Edits to a nanobody against a TfoX C-terminal domain-containing protein

The starting design is a 114-residue nanobody (VHH) that sits against a largely helical surface of a TfoX C-terminal domain-containing protein from Planctomycetota. The target sequence may represent one domain of that protein. All structures and binding effects described here are computed predictions, not measurements.

Target: MLTWACVGESSMSSKIRMLRNIGPLSSRWLRDAGLIFVDQLRSLGPVAVYQLLQSKGYPVSRNLLWALAAGLQDRDWRELTLDEKSQLEKQLLE

Starting design: QVQLVESGGGLVQAEGSLRLSCLVSGDINRFYVLGWYRQAPGKQREFVARIFPKDITNYADSVRGRFTISKDNSKKTLYLQMGSLQPEDTAVYYCRLRYGSTYWGQGTQVTVSS

Residues are numbered sequentially along each chain, without an antibody numbering scheme. In CDR1, binder Phe31 rests on target Leu35 and Gln40, and its backbone hydrogen-bonds to Ser43. In CDR2, Phe52 lies against target Ala48, Gln51 and Leu52, Pro53 against Leu44, and Ile56 against Leu52 and Lys56. In CDR3, Arg98 and Gly100 hydrogen-bond to the backbone of target Leu44 and Ser43, respectively. Binder Tyr37 and Arg50 engage Glu94, the target's last residue.

Each candidate carries one edit to the binder and is compared with the baseline, meaning the best design up to that point.

1. The edit p.Arg96Ile shortens and neutralizes a CDR3 side chain that only grazes target Glu94. With it, the binder is predicted to hold the target less firmly, and the baseline stands. Ile96 makes no steady contact, and the interface shifts. Binder Phe31 and Arg98 lose their hydrogen bonds to target Ser43 and Leu44, and Phe52 leaves Ala48. New hydrogen bonds from binder Asn29 to Ser43 and Arg98 to Gln91, plus contact between Phe31 and Leu44, apparently do not compensate. Arg96 may help position its neighbors.

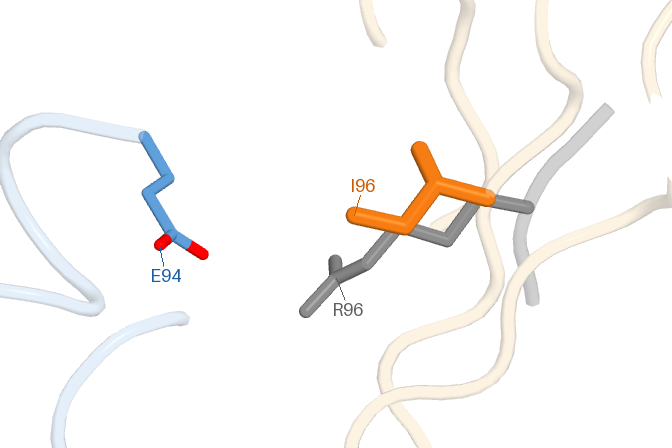
Close-up of p.Arg96Ile beside target Glu94, with the old side chain gray, the new one orange and target residues blue. Dashes in these pictures mark polar contacts in a single prediction; the discussion ignores those that don't recur across predictions.

2. The edit p.Phe52Tyr adds a hydroxyl to the CDR2 ring that lies against target Ala48, Gln51 and Leu52. In the model, it seems to diminish affinity sharply, and it is dropped. No reliable binding position emerges, so new contacts cannot be assigned. This mostly nonpolar patch may offer the hydroxyl neither room nor a suitable partner.

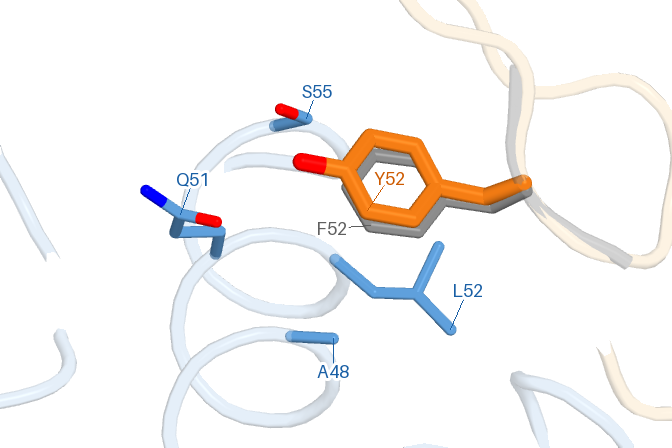
The p.Phe52Tyr edit with target Ala48, Gln51, Leu52 and Ser55.

3. The edit p.Phe52Ile replaces the same ring, on target Ala48, Gln51 and Leu52, with a branched aliphatic group. As long as it is included, the binder is expected to underperform the baseline badly, so Phe52 stays. The complex cannot be modelled with confidence. Isoleucine is also hydrophobic, which suggests that the ring's size and flat shape matter too.

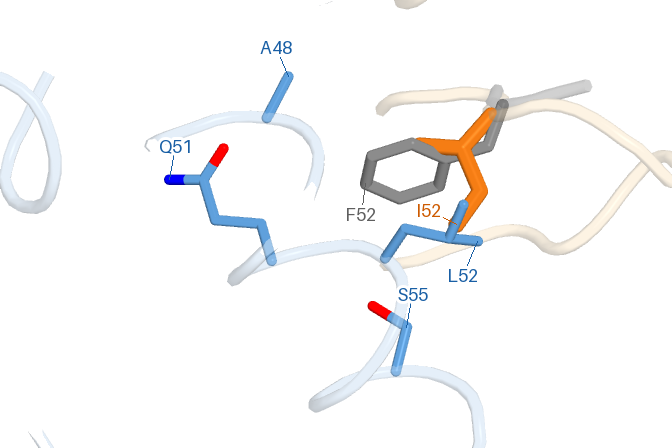
The p.Phe52Ile variant superimposed on the baseline pose, with target Ala48, Gln51, Leu52 and Ser55.

4. The edit p.Tyr32Val removes a CDR1 ring in marginal contact with target Leu44. This candidate is predicted to bind less avidly than the baseline and is set aside. Val32 still brushes Leu44, but binder Arg98 gives up its packing and hydrogen bond there and turns to target Ala48 and Gln51. The tyrosine may therefore help hold Arg98 in place.

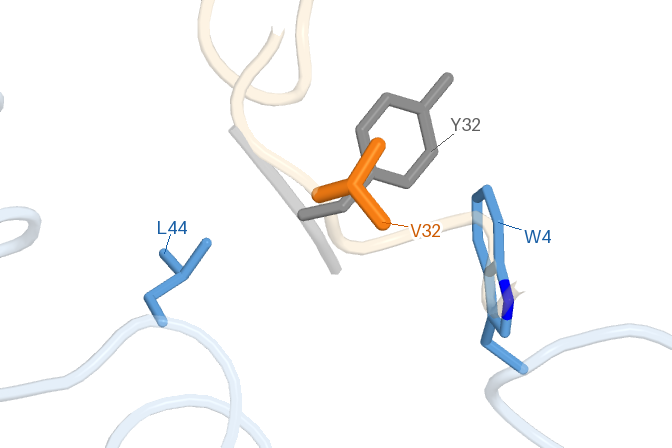
Binder edit p.Tyr32Val near target Trp4 and Leu44.

5. The edit p.Tyr32Gln puts a flexible, polar side chain at that position, on the fringe of target Leu44. Should it be adopted, the target is expected to be held more weakly, so the baseline is unchanged. Gln32 rests on target Trp4, while binder Arg98 stops packing against Leu44 and the Phe31 backbone loses its bond to Ser43. Again, the cost seems to fall on other binder residues.

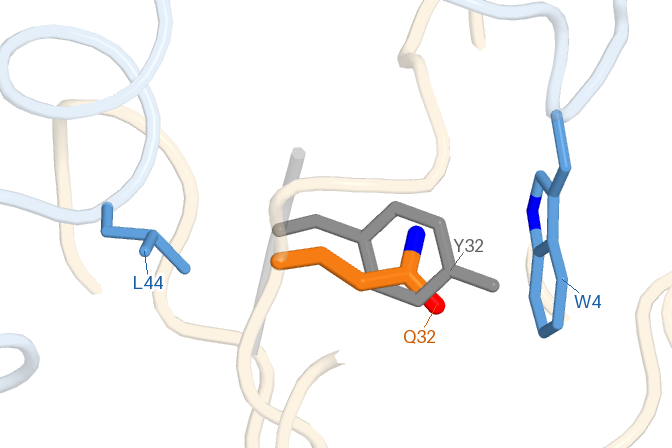
Binder edit p.Tyr32Gln near target Trp4 and Leu44.

6. The edit p.Asn29Ser shortens a polar CDR1 residue that lightly touches target Ser43. With it, the modelled binder holds the target about as firmly, and Asn29 is retained. Ser29 has no persistent target contact, so the original touch probably contributes little.

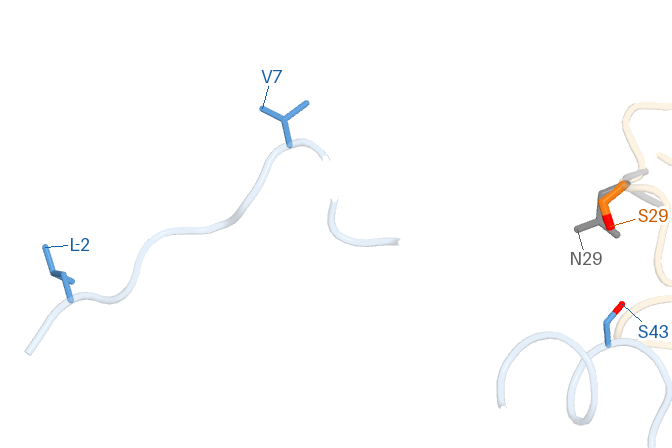
The p.Asn29Ser edit with target Leu2, Val7 and Ser43.

7. The edit p.Arg98Pro alters the CDR3 residue that lies against target Leu44 and hydrogen-bonds to its backbone. It seems to diminish predicted affinity severely and is not kept. The binder finds no convincing placement. Proline lacks arginine's reach and hydrogen-bond donors, and it also constrains the loop; either change could be responsible.

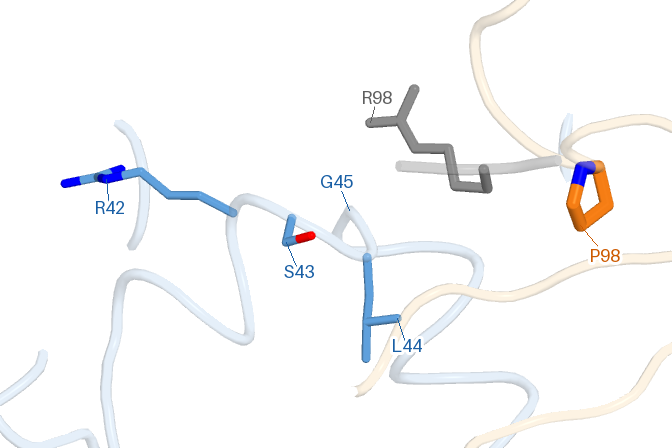
The p.Arg98Pro variant overlaid on the baseline pose, with target Arg42, Ser43, Leu44 and Gly45.

8. The edit p.Arg50Pro changes the CDR2 residue that hydrogen-bonds to the backbone of target Glu94. As long as it is present, the binder is predicted to fall far behind the baseline, which stands. No dependable pose is obtained. Proline cannot supply that bond and may also distort the binder's strand.

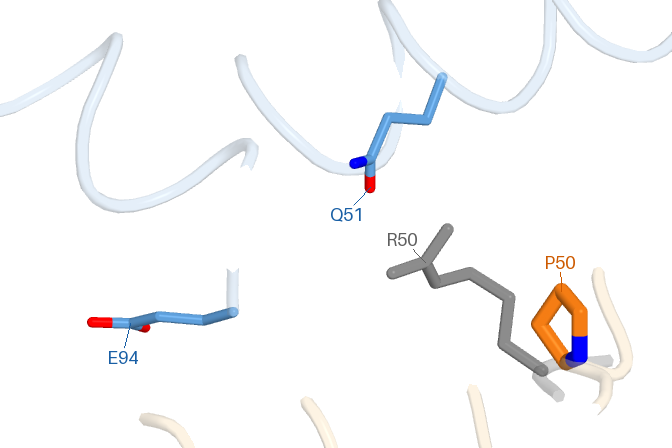
Close-up of p.Arg50Pro with target Gln51 and Glu94.

9. The edit p.Arg50Ala trims the same partner of target Glu94 to a methyl group. The resulting binder is expected to bind much less avidly than the baseline, and Arg50 remains. Its position on the target is again uncertain. Since alanine is far gentler on a backbone than proline, the likely shared cause is loss of the long, positive side chain at the target's acidic end.

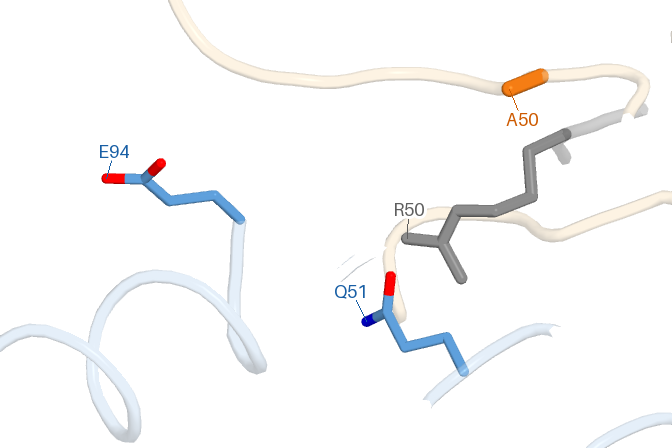
Close-up of p.Arg50Ala with target Gln51 and Glu94.

10. The edit p.Phe52Ala deletes the ring covering target Ala48, Gln51 and Leu52. Should it be adopted, the predicted hold on the target becomes far weaker, so it is discarded. The model settles on no trustworthy arrangement. Together with the tyrosine and isoleucine results, this suggests a site closely matched to a plain aromatic ring.

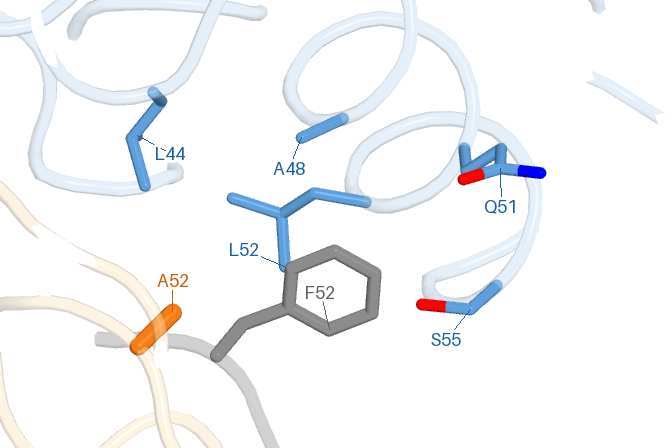
The p.Phe52Ala edit with target Leu44, Ala48, Gln51, Leu52 and Ser55.

11. The edit p.Tyr32Ile places a branched hydrophobic residue where tyrosine skims target Leu44. With it, the binder is computed to hold the target less firmly, and Tyr32 stays. Ile32 keeps the faint contact, but binder Arg98 loses both its hydrogen bond and its packing at Leu44. Valine, glutamine and isoleucine all disturb that packing, consistent with a supporting role for the tyrosine ring.

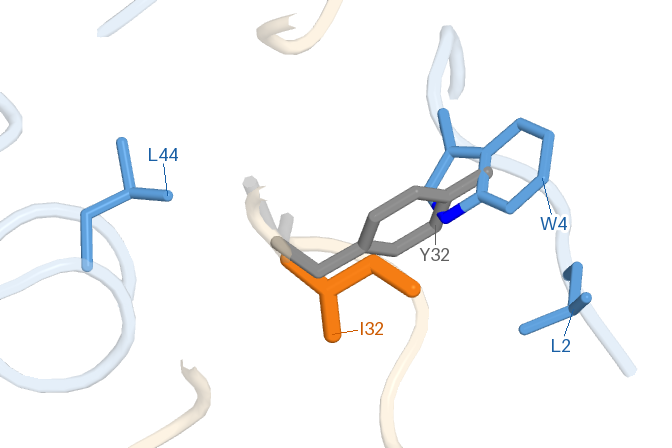
Binder edit p.Tyr32Ile near target Leu2, Trp4 and Leu44.

12. The edit p.Asn58Gln lengthens a CDR2 amide that just reaches target Ser55. It seems to leave predicted affinity essentially intact and is not carried forward. Gln58 brushes target Gln51 as well as Ser55, but both contacts are probably too slight to matter.

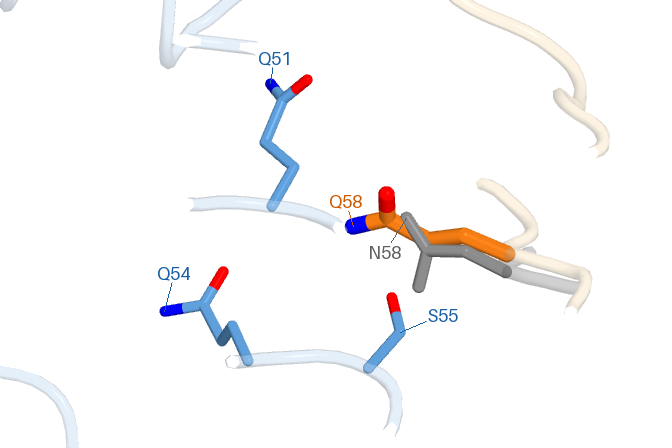
The p.Asn58Gln edit with target Gln51, Gln54 and Ser55.

13. The edit p.Phe31Val shrinks the CDR1 residue that rests on target Leu35 and Gln40 and bonds through its backbone to Ser43. As long as it is included, the binder is predicted to outbind the baseline, and this candidate becomes the new baseline. Val31 keeps the Gln40 contact and the Ser43 bond while exchanging Leu35 for Leu44. A compact hydrophobic group may fit better against this helix, enough to offset binder Phe52 losing contact with target Ala48.

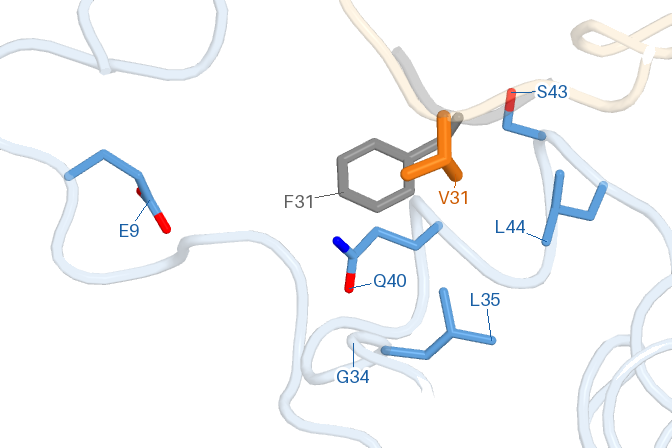
Close-up of p.Phe31Val with target Leu35, Gln40, Ser43 and Leu44.

14. The edit p.Tyr32Gln, now made beside Val31, again replaces the ring at the edge of target Leu44. This candidate is expected to bind far less avidly than the baseline and is dropped. This time no credible pose is found. With a smaller residue at position 31, CDR1 may depend more on Tyr32, although no contacts are available to confirm this.

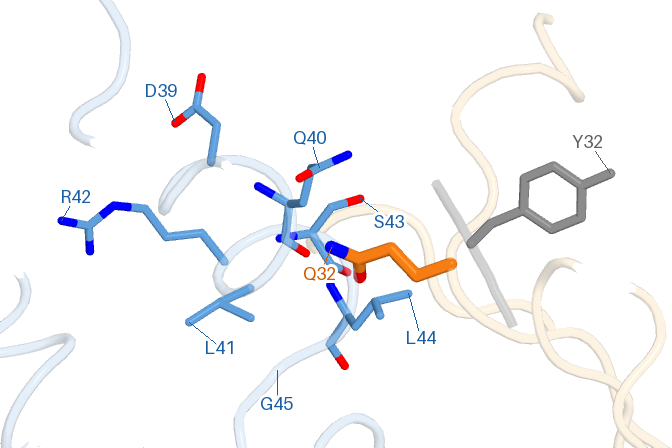
The p.Tyr32Gln variant superimposed on the baseline pose, with target Asp39 through Gly45.

15. The edit p.Ile56Val removes a methylene from the CDR2 side chain lying on target Leu52 and Lys56. Should it be adopted, the target is predicted to be held more tightly, and so it joins Val31 in the baseline. Val56 touches the same residues, so the contacts do not explain the gain. A smaller branched group may simply sit more comfortably there.

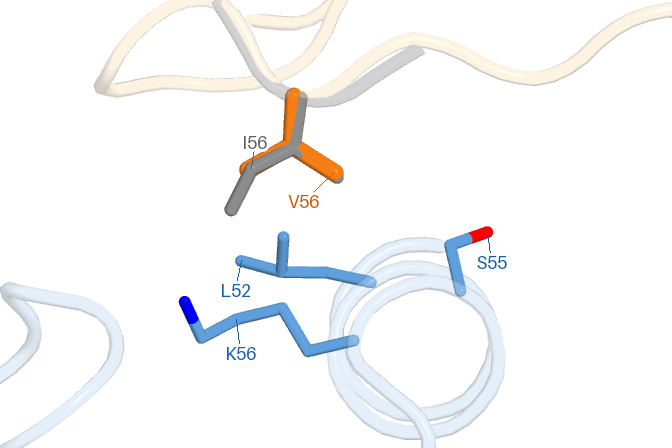
The p.Ile56Val edit with target Leu52, Ser55 and Lys56.

16. The edit p.Gly100Tyr adds a large side chain to a CDR3 position that meets target Ser43 through a backbone-to-backbone hydrogen bond. With it, the modelled binder holds the target more firmly, and the edit enters the baseline alongside Val31 and Val56. Tyr100 preserves that bond, lies against target Asp39, Arg42 and Ser43, and hydrogen-bonds to Asp39. Tyrosine probably suits this polar helix face because its ring covers surface while its hydroxyl can pair with a carboxylate.

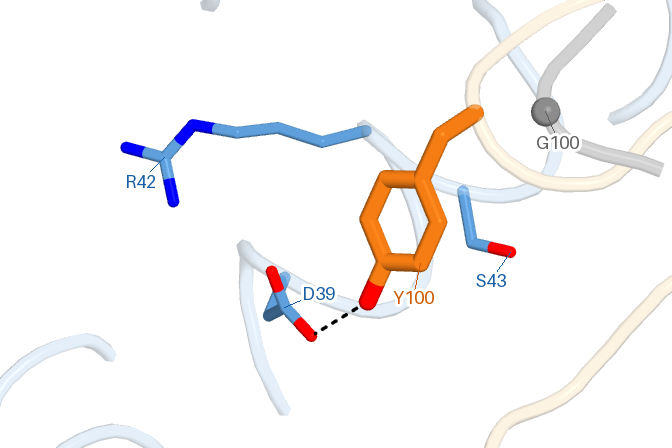
Close-up of p.Gly100Tyr with target Asp39, Arg42 and Ser43.

17. The edit p.Phe52Ile returns on the updated baseline, replacing the ring that contacts target Ala48, Gln51 and Leu52. It seems to diminish computed affinity greatly, and Phe52 is kept. Once more the binder cannot be placed reliably. The gains elsewhere apparently do not relieve the need for this ring.

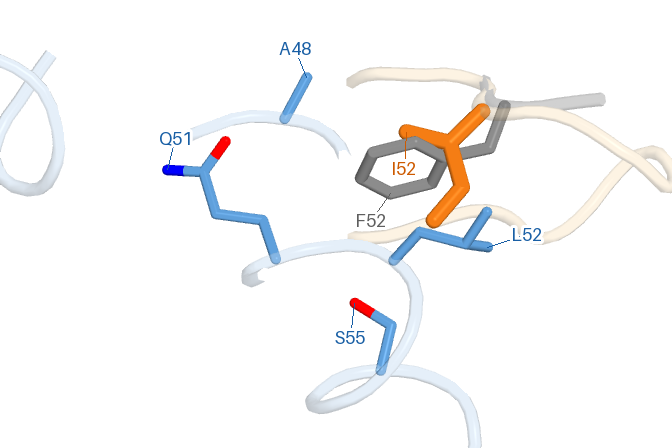
The p.Phe52Ile variant overlaid on the baseline pose, with target Ala48, Gln51, Leu52 and Ser55.

18. The edit p.Arg30Tyr replaces a CDR1 residue that forms a salt bridge with target Asp39. As long as it is included, the binder is expected to track the baseline closely, so Arg30 is retained. Tyr30 rests against target Asp39 and Gln40, and this packing may roughly repay the lost charge pairing.

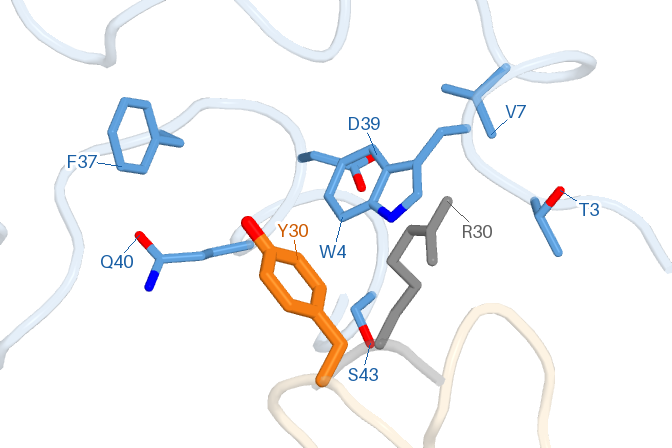
The p.Arg30Tyr edit with nearby target residues, including Asp39, Gln40 and Ser43.

The best design overall combines p.Phe31Val, p.Ile56Val and p.Gly100Tyr. It is predicted to bind far better than the starting design, and its interface is modelled with confidence.

Final design: QVQLVESGGGLVQAEGSLRLSCLVSGDINRVYVLGWYRQAPGKQREFVARIFPKDVTNYADSVRGRFTISKDNSKKTLYLQMGSLQPEDTAVYYCRLRYYSTYWGQGTQVTVSS

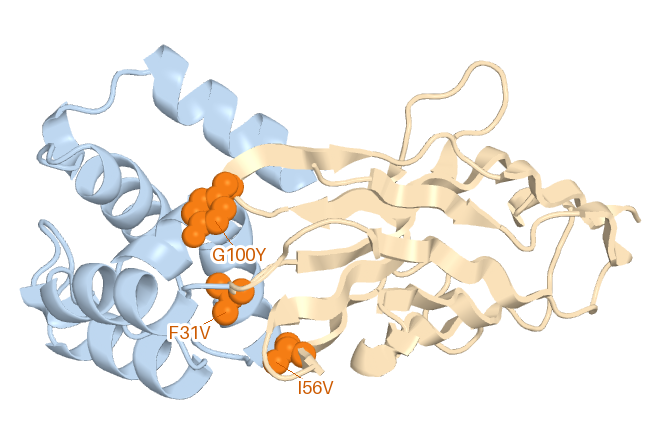
The whole final complex, with the target pale blue, the binder pale orange and side chains that differ from the start shown as orange spheres.

For this target, the predictions favor a binder that covers the helical surface from Asp39 to Lys56 and reaches Glu94. Target Ala48, Gln51 and Leu52 call for phenylalanine at binder position 52. Compact hydrophobic residues suit either side: Val31 on target Gln40 and Leu44, and Val56 on Leu52 and Lys56. Arginine is favored at 50 and 98, where it can hydrogen-bond to the target backbone at Glu94 and at Ser43 and Leu44, respectively. Tyrosine at 100 adds packing and a hydrogen bond at target Asp39 while keeping the backbone link to Ser43.

The predictions argue against tyrosine, isoleucine or alanine at binder position 52, proline or alanine at 50, and proline at 98. They also favor keeping Tyr32 and Arg96, which hardly touch the target but appear to support residues that do. Positions 29, 30 and 58 tolerate the substitutions tried, with no clear predicted gain.